Target, the DNA helicase Pif1-like 2B domain-containing protein from Pentapetalae: MANTSANVGGGKMSESDDSHKLVKIPDDLLIKEFDNPIKAIVQSTYPNLHEQYQSQEYLKCRTILTSTVESVDKINDYILSSTPGEAKEYLSADSAEKLGGPEGDALAALTPPEFLNTLSLPDFPKHQLKLKVGTPVMLLMDMDPFQGLCIGARLIITRLGNFVLGAKMLSGGNAGEEIPIPRITMSPSPSPPWPFKLKRRQYPIAVCYATTIDKSQGQSFANVGLYLPRPVSRHGELYMALSRVESKQGLKILILDEEGKASDTTTNIVYQEIFRNLK

Starting design, a 73-residue minibinder: QRLVYKLELSGKRNVKLTLFREPGSSPTRKPDPDDDDGDEYTLRYTTKNGRPRTMTFLARELDDFIDFFLDLN

This is the structural model for those sequences.
């Protein structure tokens, strides 16, 4: 459904029959035969990974989209473990910002780095960042927006230093320039409803073989794997994902039912015609 | 007011690194990787295309930055 309705002029969400309909996915878009669904979507979207894993053109043209951060992490971990080369692990340095006074001192004792390290937030760098040369990453903050190094920009890792990473942009006319990426002290924005402010010093990047659908907005790919271990949960989310692929030939979809088996239907699809608009 | 370090390498392209202490800091010495006080320093460098860029670092990270820029041509 379009998200506009005369009944919701005051900002209230309206119910729509469209948001509750099952939609059958055309067979030529489906991955139906597999032992391991993550392996299957990866093999479909990243063919010949062992040979192509450092190719800028190969990585620029493809992505896997999914609905949850948990699925993103599983897919990214699987792909990273499958590529050649030694991984290097980068741990953040975390602290809680002092509020001052006796209450602030008490909070510092309750927020040791070991606790802060466990905190995970959207659009925020992880405590543990595992990388290889050739890993595609997405920027989590602006570094040089006039040169295209802005939030959401994709890069390929070229060097794994002890404190400085080397990377090149995946797209753009400035191919060949290796840029340094340093750790940066970041705090979540907007602040979570915690009694403290987390400060994390980490590289402002996330591994991006796979991303959530909303993170792909504004990008276009020759090949998209859409992994739906659970149905999409937001109005228009499937349409957004399908809008990322340049043509029908570059799209494959893997849907799991509640038993973890292949399915050709999903829920919360707004309109059947979204597949008719693919070229 | 700012700390300036110039690296010159025999037989290689000269690289000038300009190191700043943050405004309001008292510049007492160049960063010492073995004596890290936790203060952030600003590195300014010029890209291959002549564009200025800046980044921050801790004293213990200095050698890595130097090594990165020594490998650039």
């Amino acid at each position: 459904m379009a998200n506009t309705s005369a009944n919701v002029g005051g900002g209230k969400m309206s119910e729509s029959d469209d948001s509750h309909k099952l939609v059958k996915i055309p067979d030529d878009l489906l991955i139906k035969e597999f032992d391991n669904p993550i392996k299957a979507i990866v093999q479909s979207t990243y063919p010949n990974l062992h040979e192509q894993y450092q190719s800028q053109e190969y990585l620029k043209c493809r992505t896997i989209l999914t609905s949850t951060v948990e699925s993103v992490d599983k897919i990214n971990d699987y792909i990273l473990s499958s590529t050649p080369g030694e991984a290097k692990e980068y741990l953040s340095a975390d602290s809680a910002e002092k509020l001052g006074g006796p209450e602030g001192d008490a909070l510092a004792a309750l927020t040791p780095p070991e606790f802060l390290n466990t905190l995970s937030l959207p659009d925020f760098p992880k405590h543990q960042l595992k990388l290889k040369v050739g890993t595609p990453v997405m920027l989590l903050m602006d570094m040089d927006p006039f040169q295209g190094l802005c939030i959401g920009a994709r890069l390929i890792i070229t060097r794994l230093g002890n404190f400085v990473l080397g990377a090149k942009m995946l797209s753009g006319g400035n191919a060949g320039e290796e840029i340094p990426i340093p750790r940066i002290t970041m705090s979540p924005s907007p602040s979570p409803p915690w009694p403290f402010k987390l400060k994390r010093r980490q590289y402002p990047i996330a591994v991006c073989y796979a991303t959530t659908i909303d993170k792909s907005q504004g990008q276009s790919f020759a090949n998209v794997g859409l992994y739906l271990p659970r149905p999409v949960s937001r109005h228009g989310e499937l349409y957004m994902a399908l809008s990322r692929v340049e043509s029908k030939q570059g799209l494959k979809i893997l849907i799991l039912d509640e038993e973890g088996k292949a399915s050709d239907t999903t829920t919360n699809i707004v309109y059947q015609e979204i597949f008719r608009n693919l070229k | 007011q700012r700390l300036v370090y110039k690296l010159e390498l025999s037989g290689k392209r000269n690289v000038k690194l300009t190191l700043f202490r943050e405004p309001g800091s008292s510049p007492t010495r160049k960063p010492d990787p073995d004596d890290d006080d936790g203060d952030e320093y600003t590195l300014r460098y010029t890209t291959k295309n002549g564009r200025p860029r800046t980044m921050t670092f801790l004293a213990r990270e200095l050698d890595d930055f130097i090594d990165f820029f020594l490998d650039l041509n």

The site centres on a hydrophobic patch formed by the target's F163, V164, I179, P180 and P182, bordered by basic R159 and R201, acidic D144 and E177, and polar Q147. The binder covers it with its helix and the neighbouring strands 3 and 4. All structures and outcomes here are computed, with each swap judged from a predicted interface rather than measured.

## Variant 1

With G11S+T47D+R53Q, the binder is expected to bind less tightly. On binder strand 4, R53 forms a salt bridge with target D144 that neutral glutamine cannot keep. T47, on strand 3, grazes target E177, which may repel an aspartate, while loop residue G11 has no steady contact. The variant has no reliable pose, so these explanations are inferences.

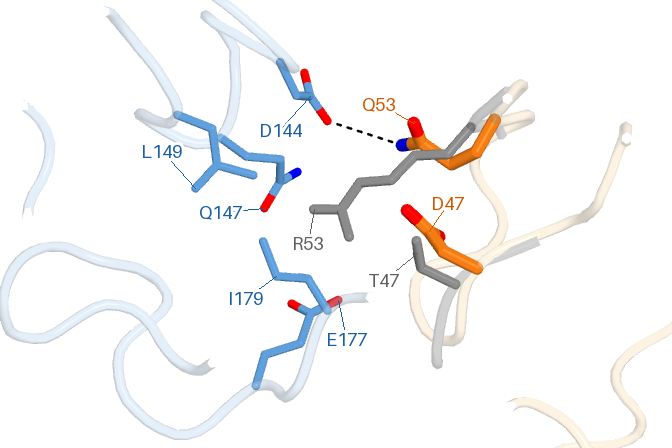
R53Q and T47D near target D144, Q147 and E177, with old side chains gray, new ones orange and target residues blue. Each close-up shows one of several predicted models, with close polar atoms joined by dashes; the text goes by what most predictions agree on, which may be fewer bonds.

## Variant 2

R51G+F57D+L72R is predicted to bind the target much more loosely, with no dependable placement. Glycine removes the strand 4 side chain resting on target Q147. Binder F57 and L72 only brush target R201 and E178, but replacing hydrophobic residues with charges could disturb the binder's own packing.

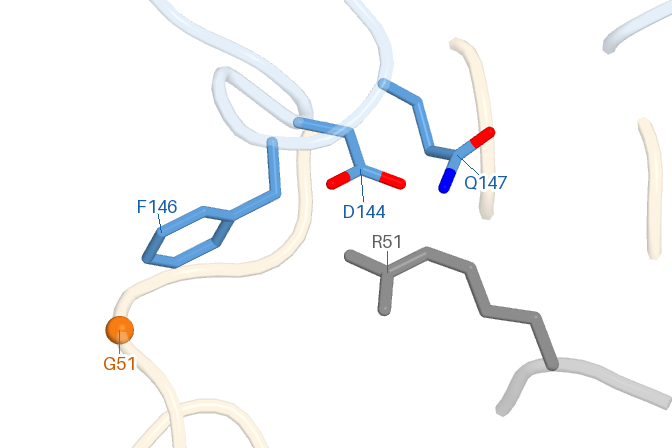
R51G overlaid on the earlier design's pose, beside target D144, F146 and Q147.

## Variant 3

The D34Q+D63P variant binds more tightly than the working design in the prediction, and replaces it. Neither loop position 34 nor helix position 63 touches the target steadily, before or after. Binder R60 no longer sits near the like charge of target R201, but the contacts otherwise leave the gain unexplained.

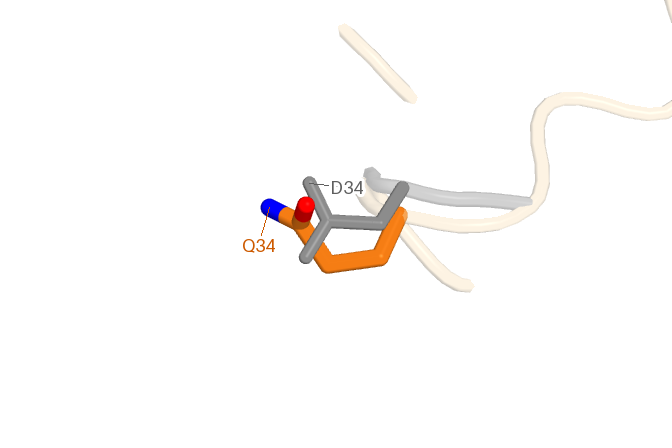
D34Q, with no target residue close enough to draw.

## Variant 4

With E40S+E61Y+D64E, the binder is expected to bind more tightly, and these swaps carry forward. In the helix, Y61 gives up the glutamate's salt bridge to target R201, keeps F163 and adds packing on P182 and R183, surfaces that suit an aromatic ring. The longer E64 preserves hydrogen bonds to the target backbone at N162, F163 and V164, and also reaches G161.

On strand 3, S40 loses the glutamate's links to target T185 and R201. Elsewhere, binder T47 and P52 gain hydrogen bonds to target Q147. Better helix packing plausibly outweighs the lost salt bridges, though no swap is isolated.

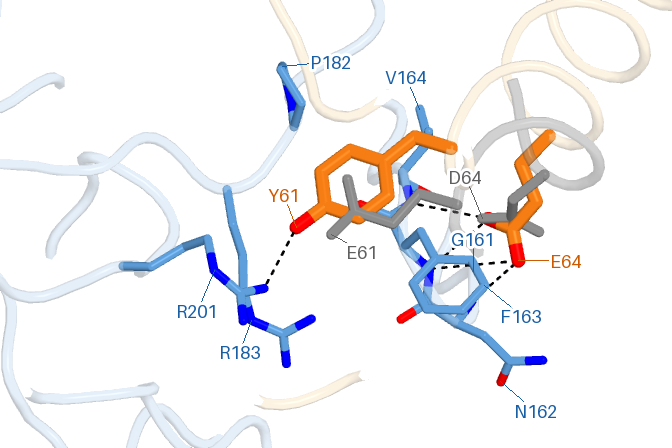
D64E and E61Y with target G161 through V164, P182, R183 and R201.

## Variant 5

For F57H+F68I, modelled binding is far looser and the pose uncertain. Binder F57 now lies on target P182, while helix residue F68 covers R159, E178, I179 and P180. Histidine is more polar and isoleucine lacks a flat ring, so either could weaken this hydrophobic cover.

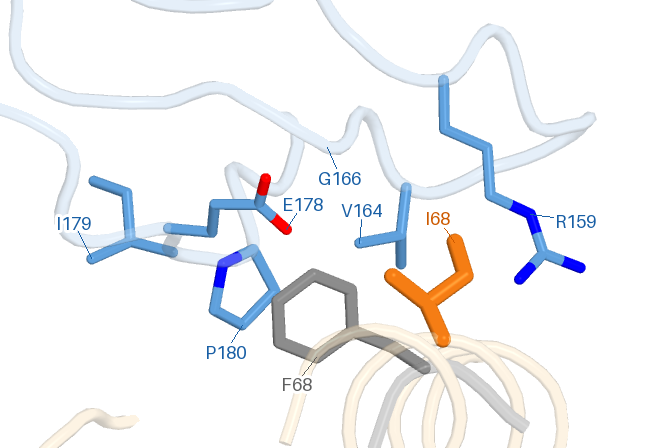
F68I among target R159, V164, I179 and P180.

## Variant 6

The Q34R+E64K complex is predicted to be much weaker, with no settled pose. Lysine cannot accept hydrogen bonds from the target backbone around F163, as binder E64 probably does. Binder Q34 barely reaches target R201, where an arginine could add repulsion.

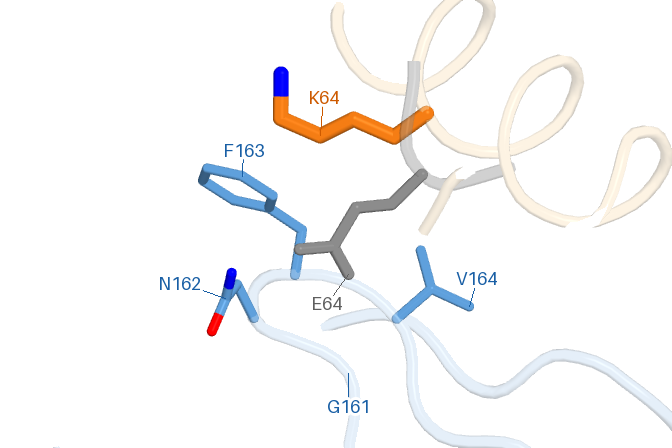
E64K beside target G161, N162, F163 and V164.

## Variant 7

With R53L+E64M, the binder is expected to bind far less tightly, and it cannot be placed reliably. Leucine forfeits the salt bridges from binder R53 to target D144 and E177. Methionine offers length at position 64, but no carboxylate for the target backbone. Both replace polar pairing with hydrophobic bulk.

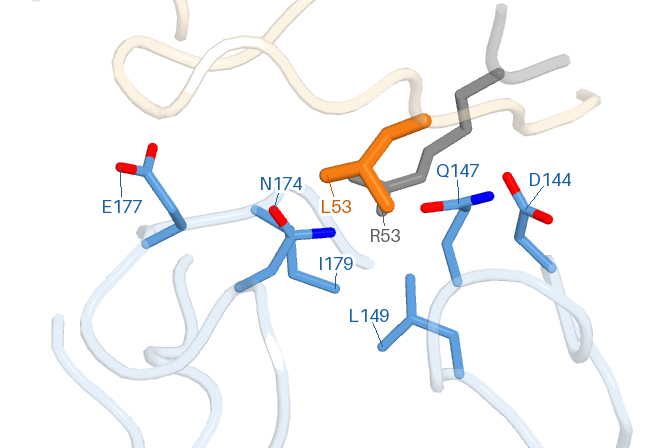
R53L near target D144, Q147, L149 and E177.

## Variant 8

R53K+Y61Q binds much more loosely in the prediction, without a trustworthy pose. Lysine keeps the charge facing target D144 and E177 but lacks arginine's reach and forked tip. Glutamine removes the ring lying on target F163, P182 and R183. Either change could be responsible.

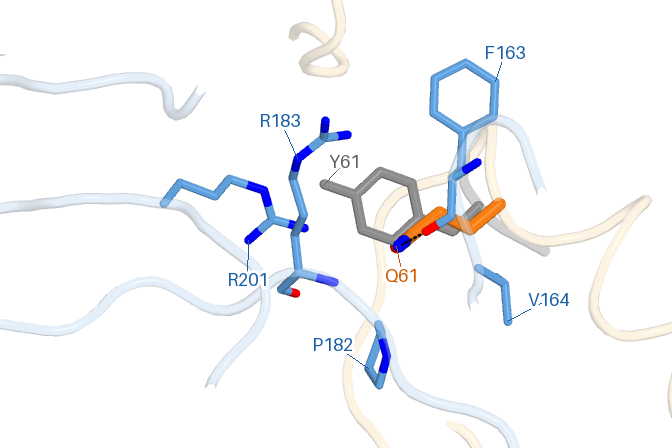
Y61Q near target F163, P182, R183 and R201.

## Variant 9

The E64V+F68L variant is computed to bind far less tightly than the working design, and its position is unresolved. Valine's side chain cannot hydrogen-bond to the target loop around F163, and leucine would cover less of target I179 and P180 than phenylalanine does.

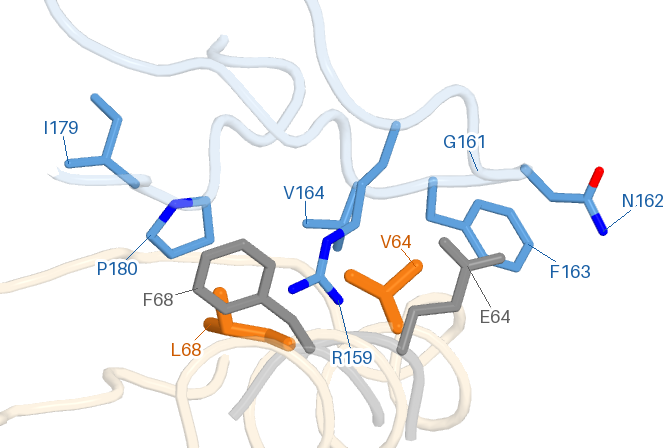
F68L and E64V overlaid on the earlier design's pose, near target R159, F163, V164 and P180.

## Variant 10

With R51I+R53Y, the binder is expected to bind much less tightly. I51 still rests on target Q147. Y53 spreads over target Q147, L149, M169, E177 and I179 but loses the arginine's salt bridges, and binder T47 loses its hydrogen bond to Q147. The extra packing apparently cannot replace these polar links.

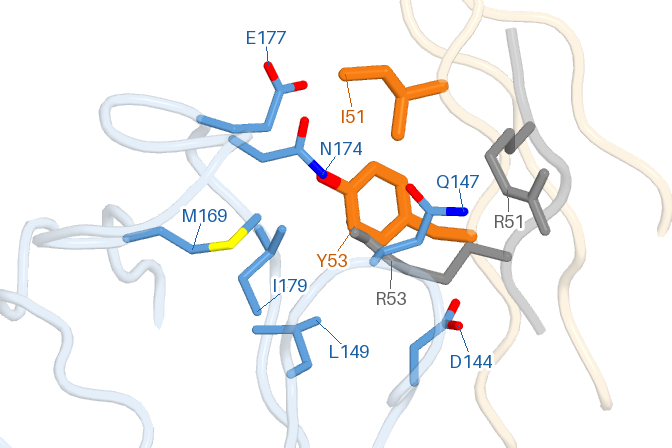
R53Y and R51I with target D144, Q147, L149, M169 and E177.

## Variant 11

For T47D+P52T, predicted binding is looser. Both binder positions lose their hydrogen bonds to target Q147: D47 sits against the like charge of E177, and T52 merely skims D144. Binder R13 and K48 gain contacts with target E177, seemingly too little to compensate.

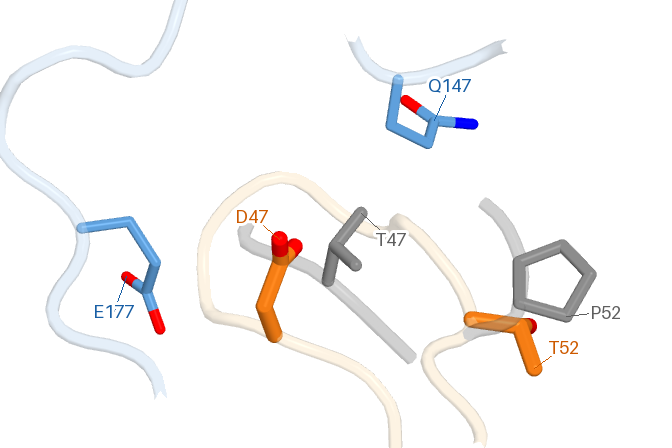
T47D and P52T beside target Q147 and E177.

## Variant 12

The P31L+D35Y variant is modelled to bind more tightly and becomes the working design. Both swaps lie in a binder loop, where position 31 remains without steady contact. D35 only grazes target R201, whereas Y35 lays its ring on A93 and D94, which plausibly helps by widening the interface. Binder D37 also gains a salt bridge to target R201, and R13 and K48 engage target E177.

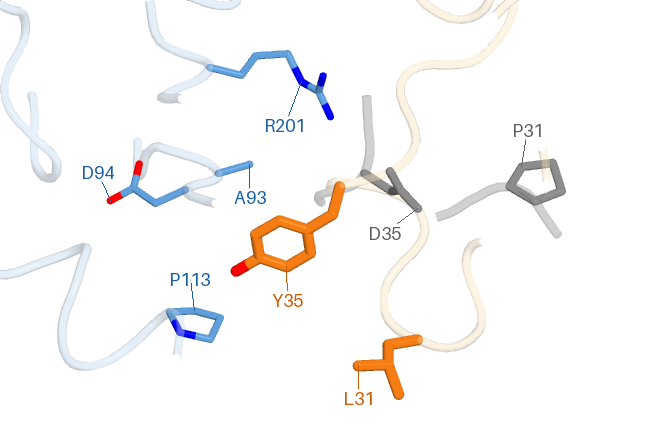
D35Y and P31L with target A93, D94, P113 and R201.

## Variant 13

With K6V+F69L, the binder is expected to bind far less tightly. Position 6, on strand 1, has no steady contact either way. In the helix, F69 packs on target P180 and the smaller leucine does not; the hydrogen bonds to target Q147 also disappear. The lost ring is the likelier cause, though an indirect effect of K6V remains possible.

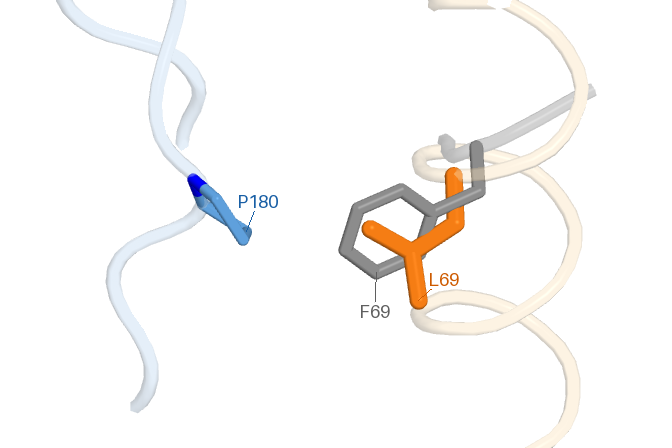
F69L beside target P180.

## Variant 14

Q34M+Y61G+F69M is predicted to bind much more loosely, with no credible pose. It strips the binder's rings from target F163, P182 and P180, and glycine may also destabilize the helix. Binder Q34 now bonds to target R201 through its backbone, which methionine could in principle preserve.

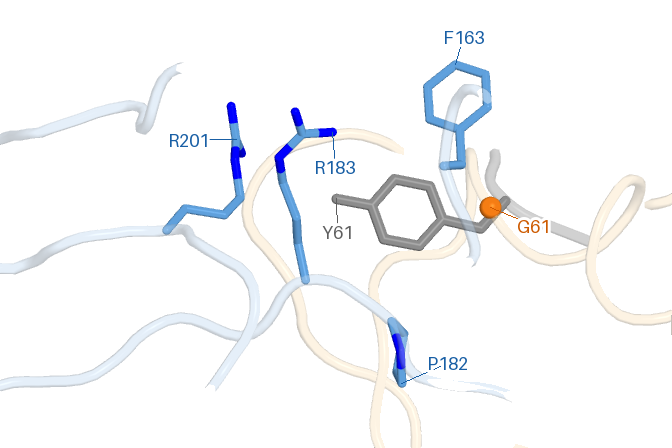
Y61G near target F163, P182, R183 and R201.

## Variant 15

The R13N+R51Y+Y61W complex is computed to be weaker than the working design's. W61 keeps the tyrosine's contacts and adds target R201, while Y51 still packs on target Q147. In the binder's loops, N13 loses the salt bridge to target E177, and K48 lets go too, although R53 gains a bridge there. The cost may lie at this acidic edge rather than with tryptophan.

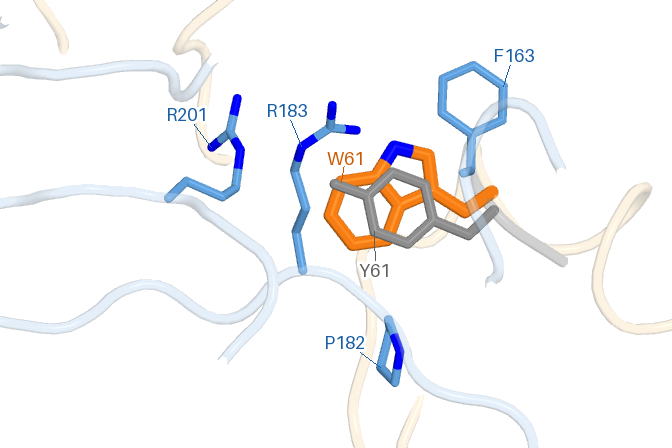
Y61W with target F163, P182, R183 and R201.

## Variant 16

With Y45L+N49Q+Y61R, the binder is expected to bind far less tightly, and no firm pose emerges. Binder Y45 barely meets target E177 and P180, and N49 barely meets Q147. Y61R is the more obvious suspect, trading a packed ring for a positive charge near target R183 and R201.

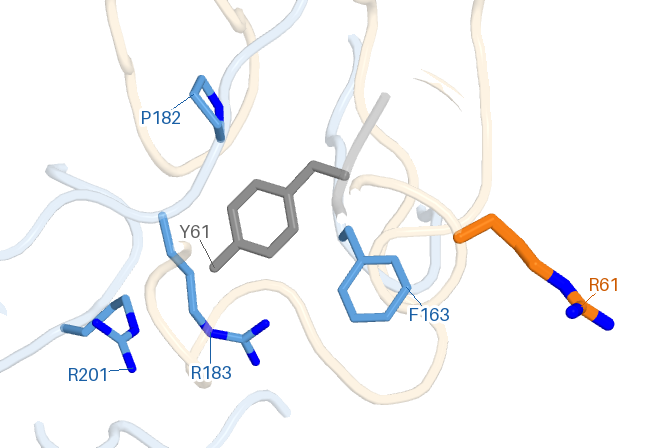
Y61R overlaid on the earlier design's pose, near target F163, P182, R183 and R201.

## Variant 17

For N49Y+F57Y+D71K, modelled binding is much looser and the placement uncertain. Helix residue D71 forms a salt bridge with target R159, which lysine would turn into repulsion. Binder Y57 adds a hydroxyl near nonpolar target P182, and Y49 adds bulk near Q147; either may contribute.

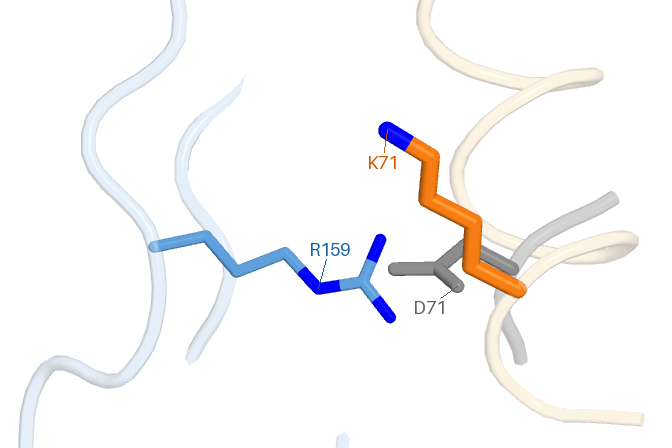
D71K beside target R159.

## What the target favors

The best design is variant 12, carrying P31L+D34Q+D35Y+E40S+E61Y+D63P+D64E. It has a confidently modelled interface and is predicted to bind far more tightly than the start.

Final sequence: QRLVYKLELSGKRNVKLTLFREPGSSPTRKLDPQYDDGDSYTLRYTTKNGRPRTMTFLARYLPEFIDFFLDLN

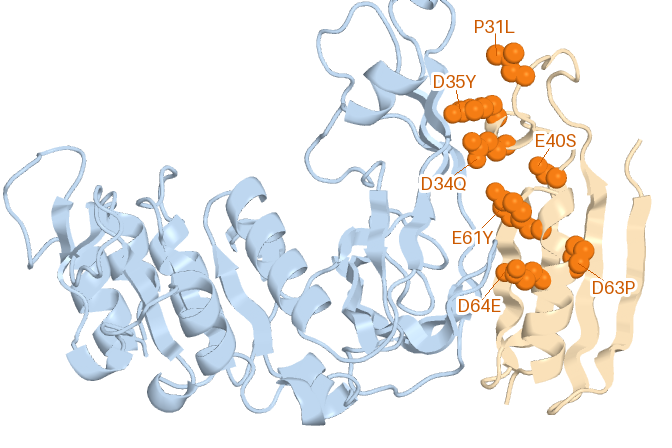
The final complex, with the target pale blue, the binder pale orange and side chains that differ from the start as orange spheres.

Because swaps always come in groups, each positional preference is an inference. The predictions favor an aromatic core: binder Y61 on target F163 and P182, with phenylalanines at 57, 65, 68 and 69 covering the patch around P180 and P182. Binder Y35 extends that footprint to target A93 and D94.

Around the core, they favor matched polar partners. Binder position 64 suits a carboxylate against the target's N162 to V164 backbone, with glutamate in the best design. Binder D71 and D37 face target R159 and R201, R53 and R13 face D144 and E177, and T47 and the P52 backbone hydrogen-bond to Q147.

The predictions argue against removing the core rings, dropping the acid at 64, or replacing R53, even with lysine. They also disfavor like charges, whether an acid at binder position 47 near target E177 or a base at 61 or 71 near the target's arginines.